# Side-chain chemistry at a minibinder interface with an abasic site processing protein

The abasic site processing protein of Gordonibacter presents a chemically mixed site, where hydrophobic side chains, exposed backbone and positive charges lie across loops, strands and a short helix. A binder must complement this surface while paying for the water it displaces from polar groups. All structures and binding changes described here are computational predictions, unconfirmed by measurement.

Target sequence: MCGRFTMIPREVVERIVREVEAGLPIGEVAVPAQPEKPASLFQASLFDARECGSSLAPAPHPAAGVDAFPGSRVSVVVPGGEPGHLAVVDLNWGYPVAWSKRPVFNTRVDTATGPRGDMWRESLAHRRCAVPTLGFYEPHRTVRAVSPKTGREIKVQCAFTLPEGPVTFLGGIYEDDHFSIMTCDPNRWVVDVHDRMPLVLRPAELGAWLGPCYAEMFDRRDVELACRLT

Starting minibinder, 81 residues: GAQEQMEKILKLLYEVVMNPDQDVYDKNMNIIQPLLSSEEILAMFEFLDIADEKHDEEGDKFTFEDFKELFKEFLIEKYLQ

Modelled complex:
């Protein structure tokens, strides 16, 4: 579903939190230097590529502008100890559940608020978080491209951001050190790409999502998103 | 070479498949993911769905050698035809 976003380093998230608390506009988030892309290990392992010994260069993790995937450790925003205050915590993406050996990475709003939402009820009521991103990705349901590396058809990834930038927040719920991203029906900017979308939050909506009026954020029909094919 | 590095990654992934422990998942995924490109990470999750089905079918009889062979078949299908 939502399985990839560009995460923001902890120190930058802490600055963003102070700006939001102060009612200031969020300042520029610099496009991070991308670490050198590792060689294609999967393809190299098929051919026993010559001189591939220890040539893999791990990407810094977590680094500014690094993509987060299920299992990543991410700096997120939670309510602070006092009204109007926010805190930054590091959580692992993947919420453990008793009925699956794999953690859950997305939690549907309709499930969490419906008759089968008992397991989500406490986290939704008391343990909400906001995930600051430089954008999230969805595979396009119909558009394909030819991979320049393999010559085979692949699904195109669409990168989504709030047009007003610089930060696109995603609503989440957490328990202990683990979080899941809330999802909802796609709105008119997403529906042609994917059949779900994350609970996208504007900076001005953080207070509502992290406060007692969080249910007002479930309706995302009018939240414009910019889409870029990648 | 690349086969040796891939075998190290596959041992970590096999541990994730065979041990439904969240601490194993968190630890091993944070070791594996920085070593792979974004395209490879997406493919890895596709493979994990396949491997989980095999583990569900075979239980403890699903060996690391079986896991490696399954991954090789997956890569051939995805990248070589």
């Amino acid at each position: 579903m939502c399985g990839r976003f560009t995460m923001i380093p902890r120190e930058v998230v802490e600055r963003i939190v102070r700006e939001v608390e102060a009612g200031l506009p969020i300042g520029e988030v610099a496009v991070p230097a991308q670490p050198e892309k590792p060689a294609s290990l999967f393809q190299a392992s098929l051919f026993d590529a010559r001189e591939c010994g220890s040539s893999l260069a791990p990407a810094p993790h977590p680094a500014a502008g690094v993509d987060a995937f299920p299992g990543s450790r991410v700096s997120v925003v939670v309510p602070g100890g006092e009204p109007g205050h926010l805190a930054v915590v590091d959580l692992n993406w993947g919420y453990p559940v008793a009925w699956s050996k794999r953690p859950v990475f997305n939690t549907r709003v309709d499930t969490a608020t419906g008759p089968r939402g008992d397991m989500w009820r406490e986290s939704l009521a008391h343990r909400r978080c906001a995930v600051p991103t430089l954008g999230f990705y969805e595979p396009h349901r119909t558009v394909r491209a030819v991979s320049p590396k393999t010559g085979r058809e692949i699904k195109v990834q669409c990168a989504f951001t709030l047009p007003e930038g610089p930060v696109t927040f995603l609503g989440g719920i957490y328990e202990d050190d683990h979080f899941s991203i809330m999802t909802c029906d796609p709105n008119r900017w997403v529906v042609d790409v994917h059949d779900r979308m994350p609970l996208v939050l504007r900076p001005a909506e953080l207070g509502a999502w992290l406060g007692p009026c969080y249910a007002e954020m479930f309706d995302r029909r009018d939240v414009e998103l910019a889409c870029r094919l990648t | 070479g690349a086969q040796e590095q891939m075998e190290k990654i596959l041992k970590l992934l096999y541990e994730v498949v065979m041990n439904p422990d969240q601490d194993v998942y968190d630890k091993n995924m944070n070791i594996i993911q920085p070593l792979l490109s974004s395209e490879e990470i997406l493919a890895m999750f596709e493979f994990l769905d396949i491997a989980d089905e095999k583990h569900d079918e075979e239980g403890d009889k699903f060996t690391f050698e079986d896991f490696k062979e399954l991954f090789k078949e997956f890569l051939i299908e995805k990248y070589l035809q």

Each mutant is compared with the parent sequence, the best design so far, which stays unchanged unless a mutant improves on it. Mutated residues always belong to the binder, and the partners they contact to the target.

## The central loops and their surroundings

The first mutant has phenylalanine in place of Tyr25, which rests on Gly71, Pro103 and Phe105, with tyrosine for Phe62 and asparagine for Gln81, both peripheral. The combination seems favorable to predicted binding and becomes the parent sequence. Phe25 keeps those partners and adds Arg102, although no mutation can be credited individually.

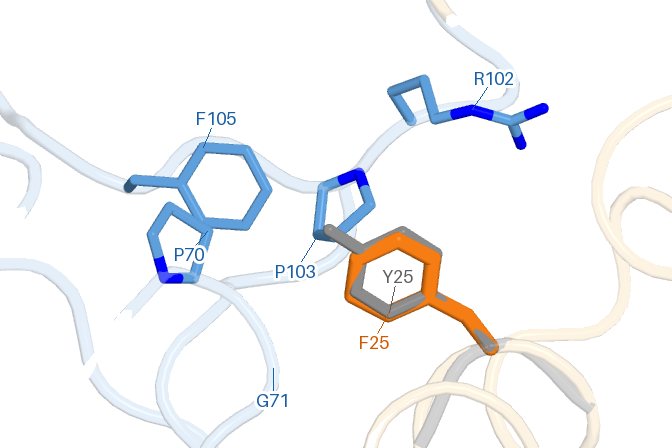
Phenylalanine (orange) in place of Tyr25 (gray), with target Gly71, Arg102, Pro103 and Phe105 (blue). The close-ups each come from a single predicted structure, whose polar contacts are dashed; the text counts only contacts that most of the models share.

Next come glutamine in place of Val16, whose backbone bonds to Arg102, histidine for Phe25 beside Pro103, and alanine for Phe45, which covers Pro70. Modelled binding deteriorates sharply. No reliable pose emerges, so lost hydrophobic packing is only a plausible cause.

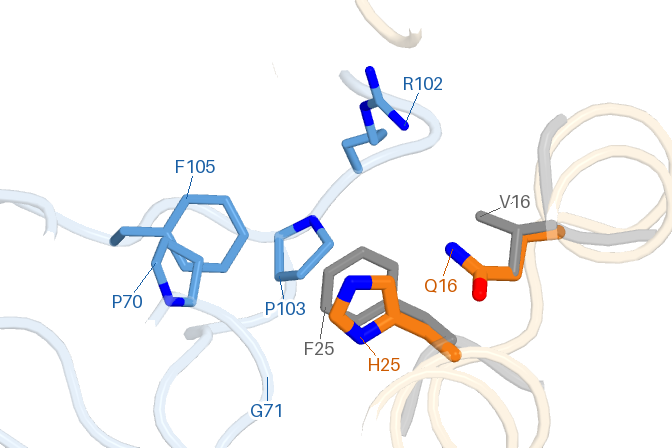
Histidine for Phe25 and glutamine for Val16, with target Pro70, Arg102 and Phe105.

Aspartate in place of both Val16 and His55, hydrogen-bonded to Arg102 and Lys101 respectively, accompanies valine for the marginal Ile76. This yields a binder predicted to grip far less firmly. Both aspartates form salt bridges, but binder Val17 loses its backbone bond to Lys101; the ion pairs may not repay the cost of desolvation.

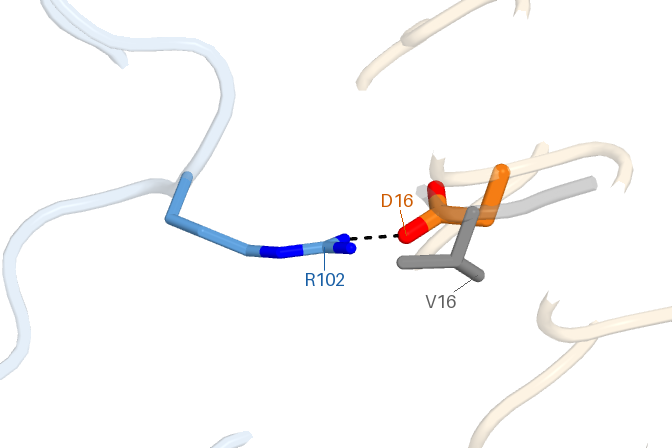
Aspartate for Val16, with target Arg102.

Helix 3 receives tyrosine in place of Ser38, bonded to Asp67, and tryptophan for both Ile41, against Phe69, and Asp52, paired with Lys101 and Arg102. The mutant probably binds far less tightly, by prediction. It has no dependable pose, perhaps because the rings crowd the interface while a complementary charge disappears.

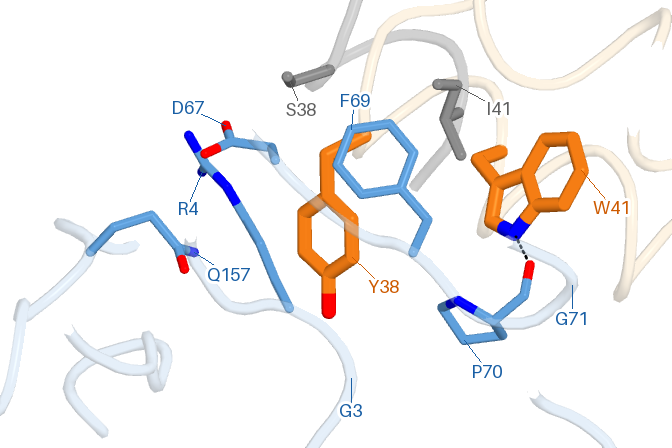
Tyrosine for Ser38 and tryptophan for Ile41, with target Asp67, Phe69 and Pro70.

Methionine in place of Gln22, which touches Pro96, Pro103 and His178, comes with leucine for the marginal Glu39 and valine for Phe71, which meets Phe42. These changes decrease computed affinity. Met22 keeps the same neighbors, whereas Val71 loses contact, suggesting that it is too short.

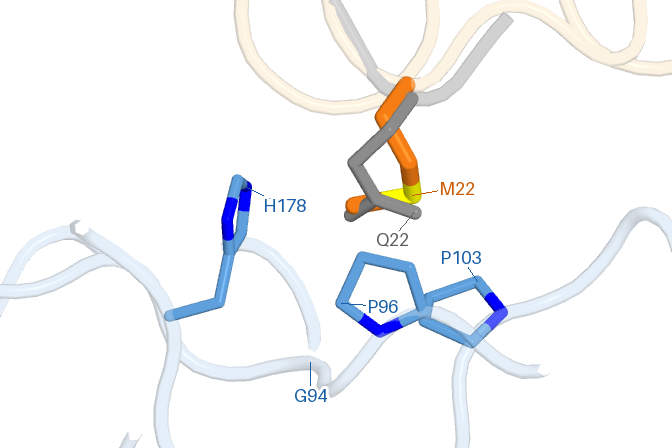
Methionine for Gln22, with target Pro96, Pro103 and His178.

## The target helix at Leu41 and Phe42

Aspartate stands in place of Glu40, which bonds to Ser40 and the backbone of Leu41 and Phe42, alongside methionine for Phe45 on Pro70 and leucine for Lys78 near Arg152. Checked in silico, the set looks like an upgrade and is carried forward. Asp40 retains the bonds, apparently capping the target helix, and Met45 retains Pro70. New contacts arise elsewhere, including binder Leu36 with Leu41, but the source of the gain is unclear.

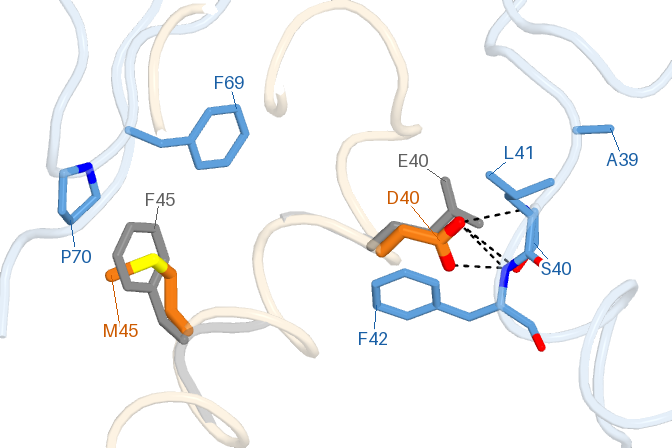
Aspartate for Glu40 and methionine for Phe45, with target Ser40, Leu41, Phe42 and Pro70.

Glycine in place of Met6 and glutamate in place of Leu36 alter two partners of Leu41 and Phe42, while lysine replaces the unengaged Leu35. The set seems strongly unfavorable to predicted binding. Gly6 only grazes Ser45, Glu36 keeps just Phe42, and the binder shifts, plausibly because its hydrophobic cover has thinned.

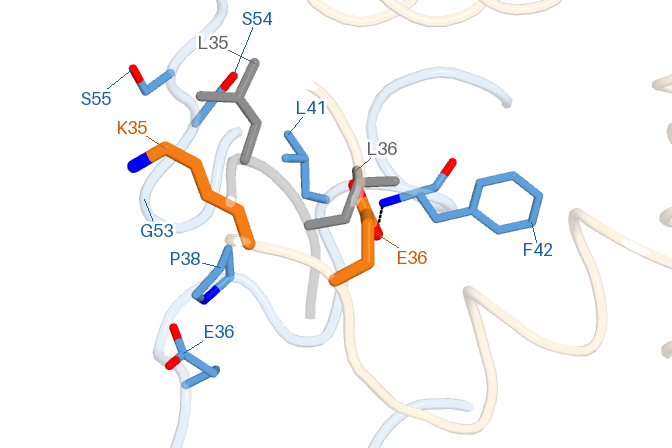
Glutamate for Leu36 and lysine for Leu35, with target Pro38, Leu41 and Phe42.

## The surface around Gly71 and Pro103

Phenylalanine in place of Asp26, which hydrogen-bonds to Asn92 and His178, is paired with serine for Asn19 near Arg102. Predicted binding improves, and both mutations enter the parent sequence. Phe26 spreads over Gly71, Asn92, Gly94, Pro103 and His178, while Ser19 remains marginal. Broad packing may be worth more here than the polar bonds it replaces.

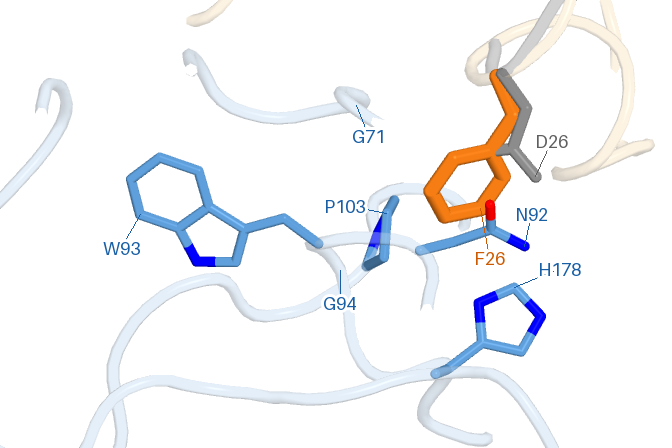
Phenylalanine for Asp26, with target Gly71, Asn92, Gly94, Pro103 and His178.

Tyrosine returns in place of Phe25, between Pro70 and Pro103, with phenylalanine for Met6 on Leu41 and Phe42, and aspartate for His55 at Lys101. The resulting binder is expected to grip about as firmly. Tyr25 bonds to the Pro70 backbone, Phe6 meets Phe42 and Ser45, and Asp55 pairs with Lys101, suggesting an exchange of comparable interactions.

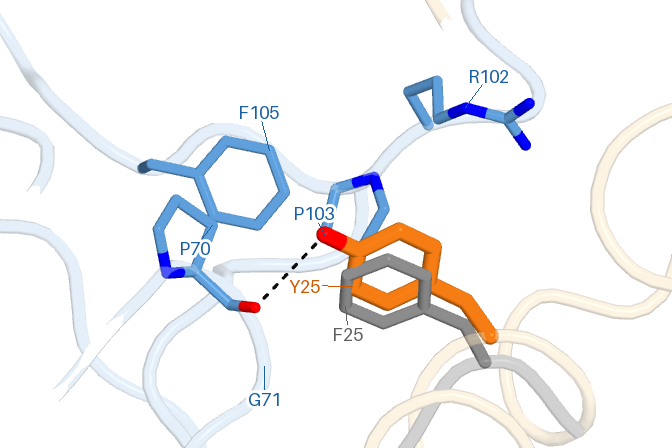
Tyrosine for Phe25, with target Pro70, Arg102, Pro103 and Phe105.

## The helix cap and its neighbors

Lysine in place of the capping Asp40 accompanies phenylalanine for Leu35 and isoleucine for Leu48, two residues with little or no contact. The model indicates that this probably loosens binding. Phe35 reaches Pro38 and Leu41, but Lys40 disengages and the binder moves. A cation is likely ill suited to the backbone amides that begin a helix.

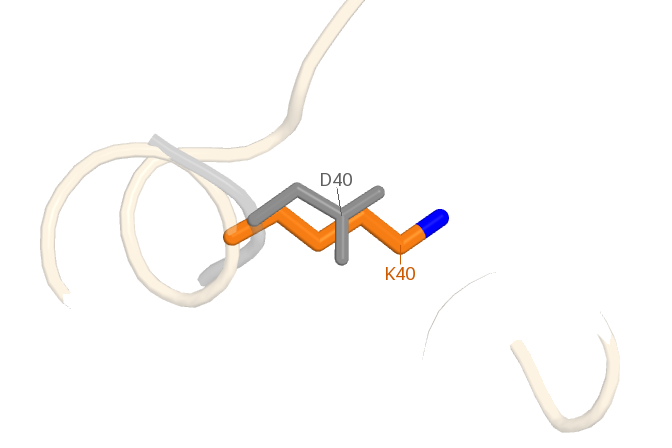
Lysine for Asp40, with the old binder laid onto the new pose.

Glutamate in place of the same Asp40 is combined with asparagine for Met45 on Pro70 and glutamate for the unengaged Lys54. These changes scarcely alter predicted affinity. Glu40 preserves the cap and Asn45 only brushes Phe69 and Pro70, so either acid appears adequate and close packing at position 45 may be dispensable.

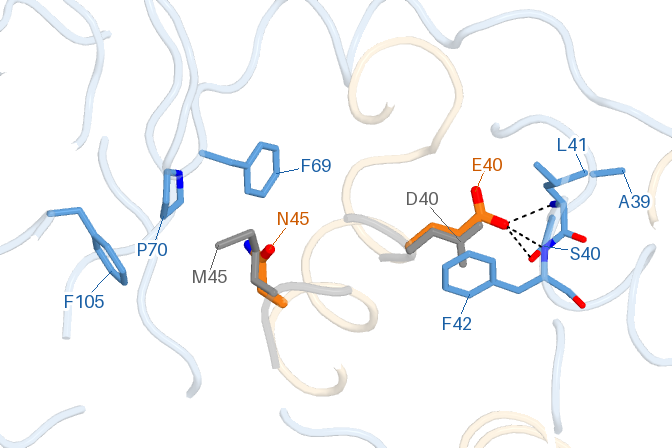
Glutamate for Asp40 and asparagine for Met45, with target Ser40, Leu41, Phe42 and Pro70.

Valine in place of Met6, against Leu41 and Phe42, comes with tryptophan for Asn81 near Arg152. In silico, this looks like an even trade. Val6 holds both partners and adds Ser45, while Trp81 stays marginal; a smaller hydrophobe apparently suffices at position 6.

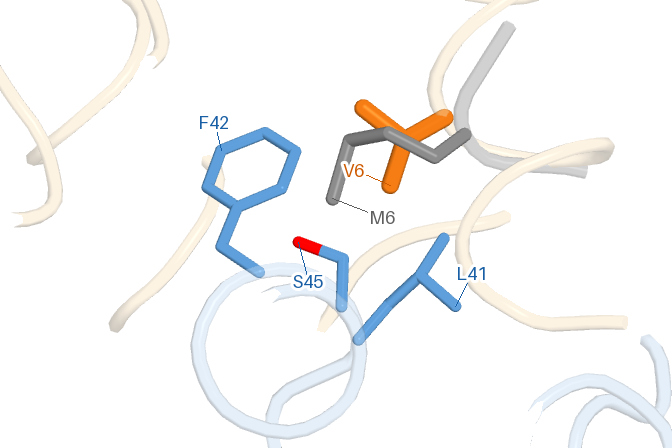
Valine for Met6, with target Leu41, Phe42 and Ser45.

## The basic loop and adjoining strands

Serine in place of Phe25, between Pro70 and Pro103, joins isoleucine for Ala43 on Phe42 and phenylalanine for Asp52, the partner of Lys101 and Arg102. Together they seem highly unfavorable to modelled binding. Ile43 keeps Phe42, but Ser25 loses contact and Phe52 merely leans on Arg102. The missing ring and the lost Asp52 salt bridges may both contribute.

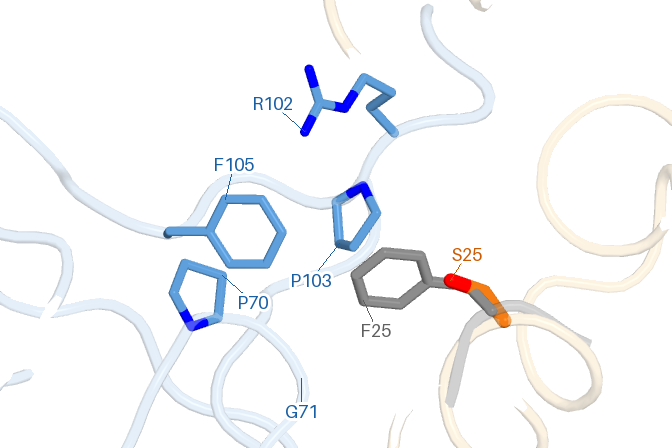
Serine for Phe25, with target Pro70, Arg102, Pro103 and Phe105.

Histidine in place of Phe26, which spans Gly71 and His178, accompanies alanine for Leu42, on Phe69 and Gln157, and serine for Leu80, on Leu46 and Phe47. Predicted binding deteriorates greatly. His26 bonds to the Gly94 backbone but releases Gly71 and Pro103, and Ala42 and Ser80 hardly reach the target. The new bond presumably cannot offset so much lost packing.

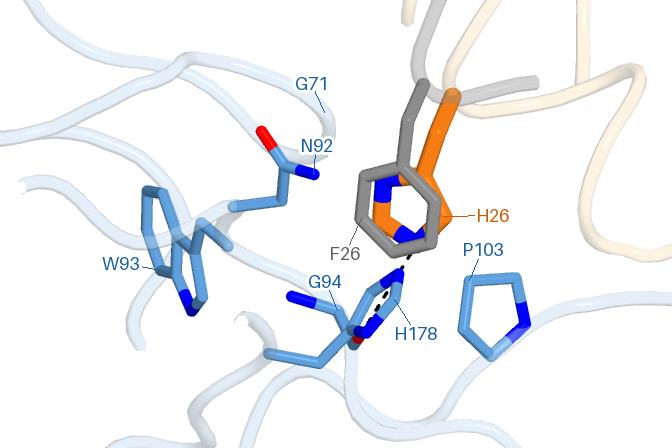
Histidine for Phe26, with target Asn92, Gly94 and His178.

## The flanks of the interface

Aspartate in place of Ser37, which brushes Pro38 and Ser40, is paired with glutamine for Asn81 near Arg152. This yields a binder with about the same predicted grip. Asp37 forms a salt bridge with Lys149, possibly balanced by losses such as the bond from binder Asp40 to the Phe42 backbone.

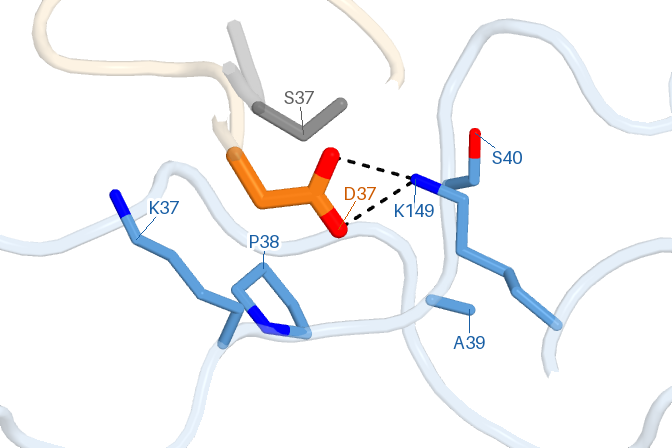
Aspartate for Ser37, with target Pro38, Ser40 and Lys149.

Lysine in place of Leu75, against Phe42 and Leu46, comes with tyrosine for Met6, on Leu41 and Phe42, and glutamate for Asn30, bonded to the Gly71 backbone. Binding is probably much looser, as computed. In a displaced pose, Lys75 meets Lys149 and Thr150, Tyr6 meets Ala44 and Phe47, and Glu30 meets Arg73. The hydrophobic patch likely accommodates a charge poorly.

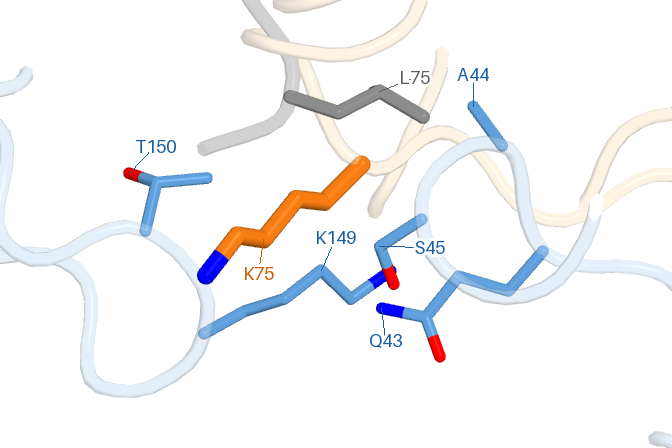
Lysine for Leu75, with target Gln43, Lys149 and Thr150 and the old binder laid onto the new pose.

Methionine in place of both Gln22, which contacts Pro96, Ser100 and Lys101, and Phe71, on Phe42, accompanies glutamine for Ile9 near Leu41. These changes greatly decrease predicted affinity. The binder shifts: Gln9 lies against Leu41 and Phe42, Met22 lacks the bond to the Ser100 backbone, and Met71 disengages. Disturbed packing around target Phe42 is again a possible cause.

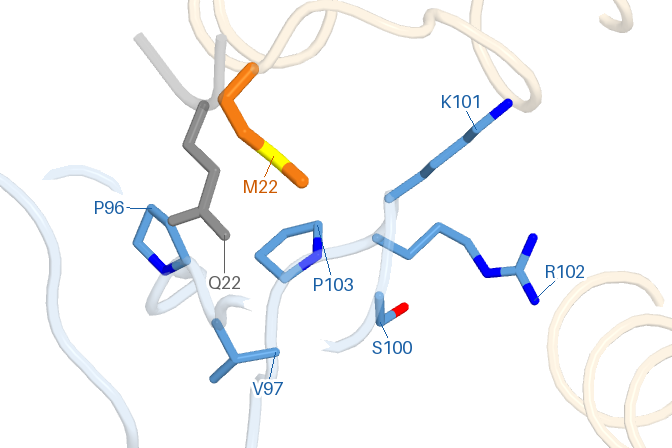
Methionine for Gln22, with target Pro96, Ser100, Lys101 and Pro103.

Valine in place of Ala2, near Leu41, joins tyrosine for Ser37, near Pro38, and histidine for Glu39, bonded to Gln43. Checked in silico, the mutant looks equivalent to the parent sequence. Val2 covers Leu41, Ala44 and Ser45, and Tyr37 covers Lys37, Pro38 and Ser40, but His39 lacks the hydrogen bond, so gains and losses may cancel.

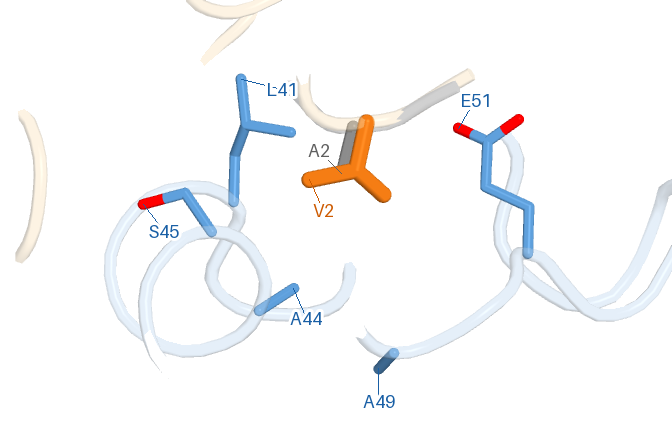
Valine for Ala2, with target Leu41, Ala44 and Ser45.

## The interface as a whole

The best design is the eighth mutant, predicted to bind far better than the starting sequence. It carries Ser19, Phe25, Phe26, Asp40, Met45, Tyr62, Leu78 and Asn81.

Final sequence: GAQEQMEKILKLLYEVVMSPDQDVFFKNMNIIQPLLSSEDILAMMEFLDIADEKHDEEGDKYTFEDFKELFKEFLIELYLN

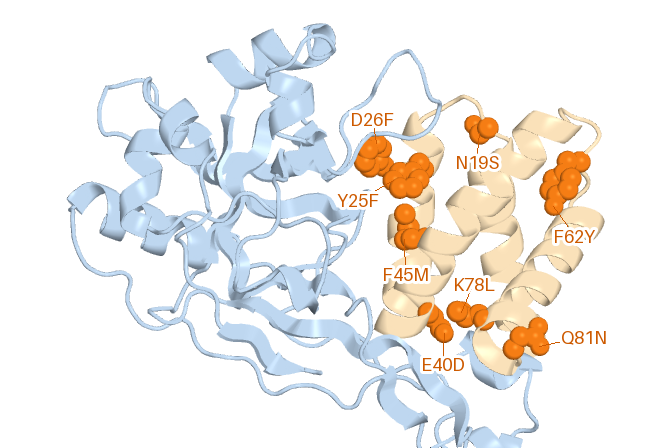
The final complex, with the target pale blue, the binder pale orange and side chains that differ from the start as orange spheres.

Because the mutations come in groups, preferences at single positions remain inferences. The predictions favor phenylalanine or tyrosine at binder position 25 and phenylalanine at 26, over target Gly71 and Pro103. They favor either acid at binder position 40 to cap the target helix. Around target Leu41, Phe42 and Leu46, they favor a hydrophobe at binder position 6 together with Leu36, Phe71, Leu75 and Leu80. Binder Ile41 and Leu42 against Phe69, Gln22 beside Ser100, and Asp52 opposite Lys101 and Arg102 also appear worth keeping.

Extra contacts at the rim bring little predicted benefit. The predictions disfavor designs that shrink or charge the hydrophobic contacts, put a cation at the helix cap, or load binder positions 38, 41 and 52 with large rings.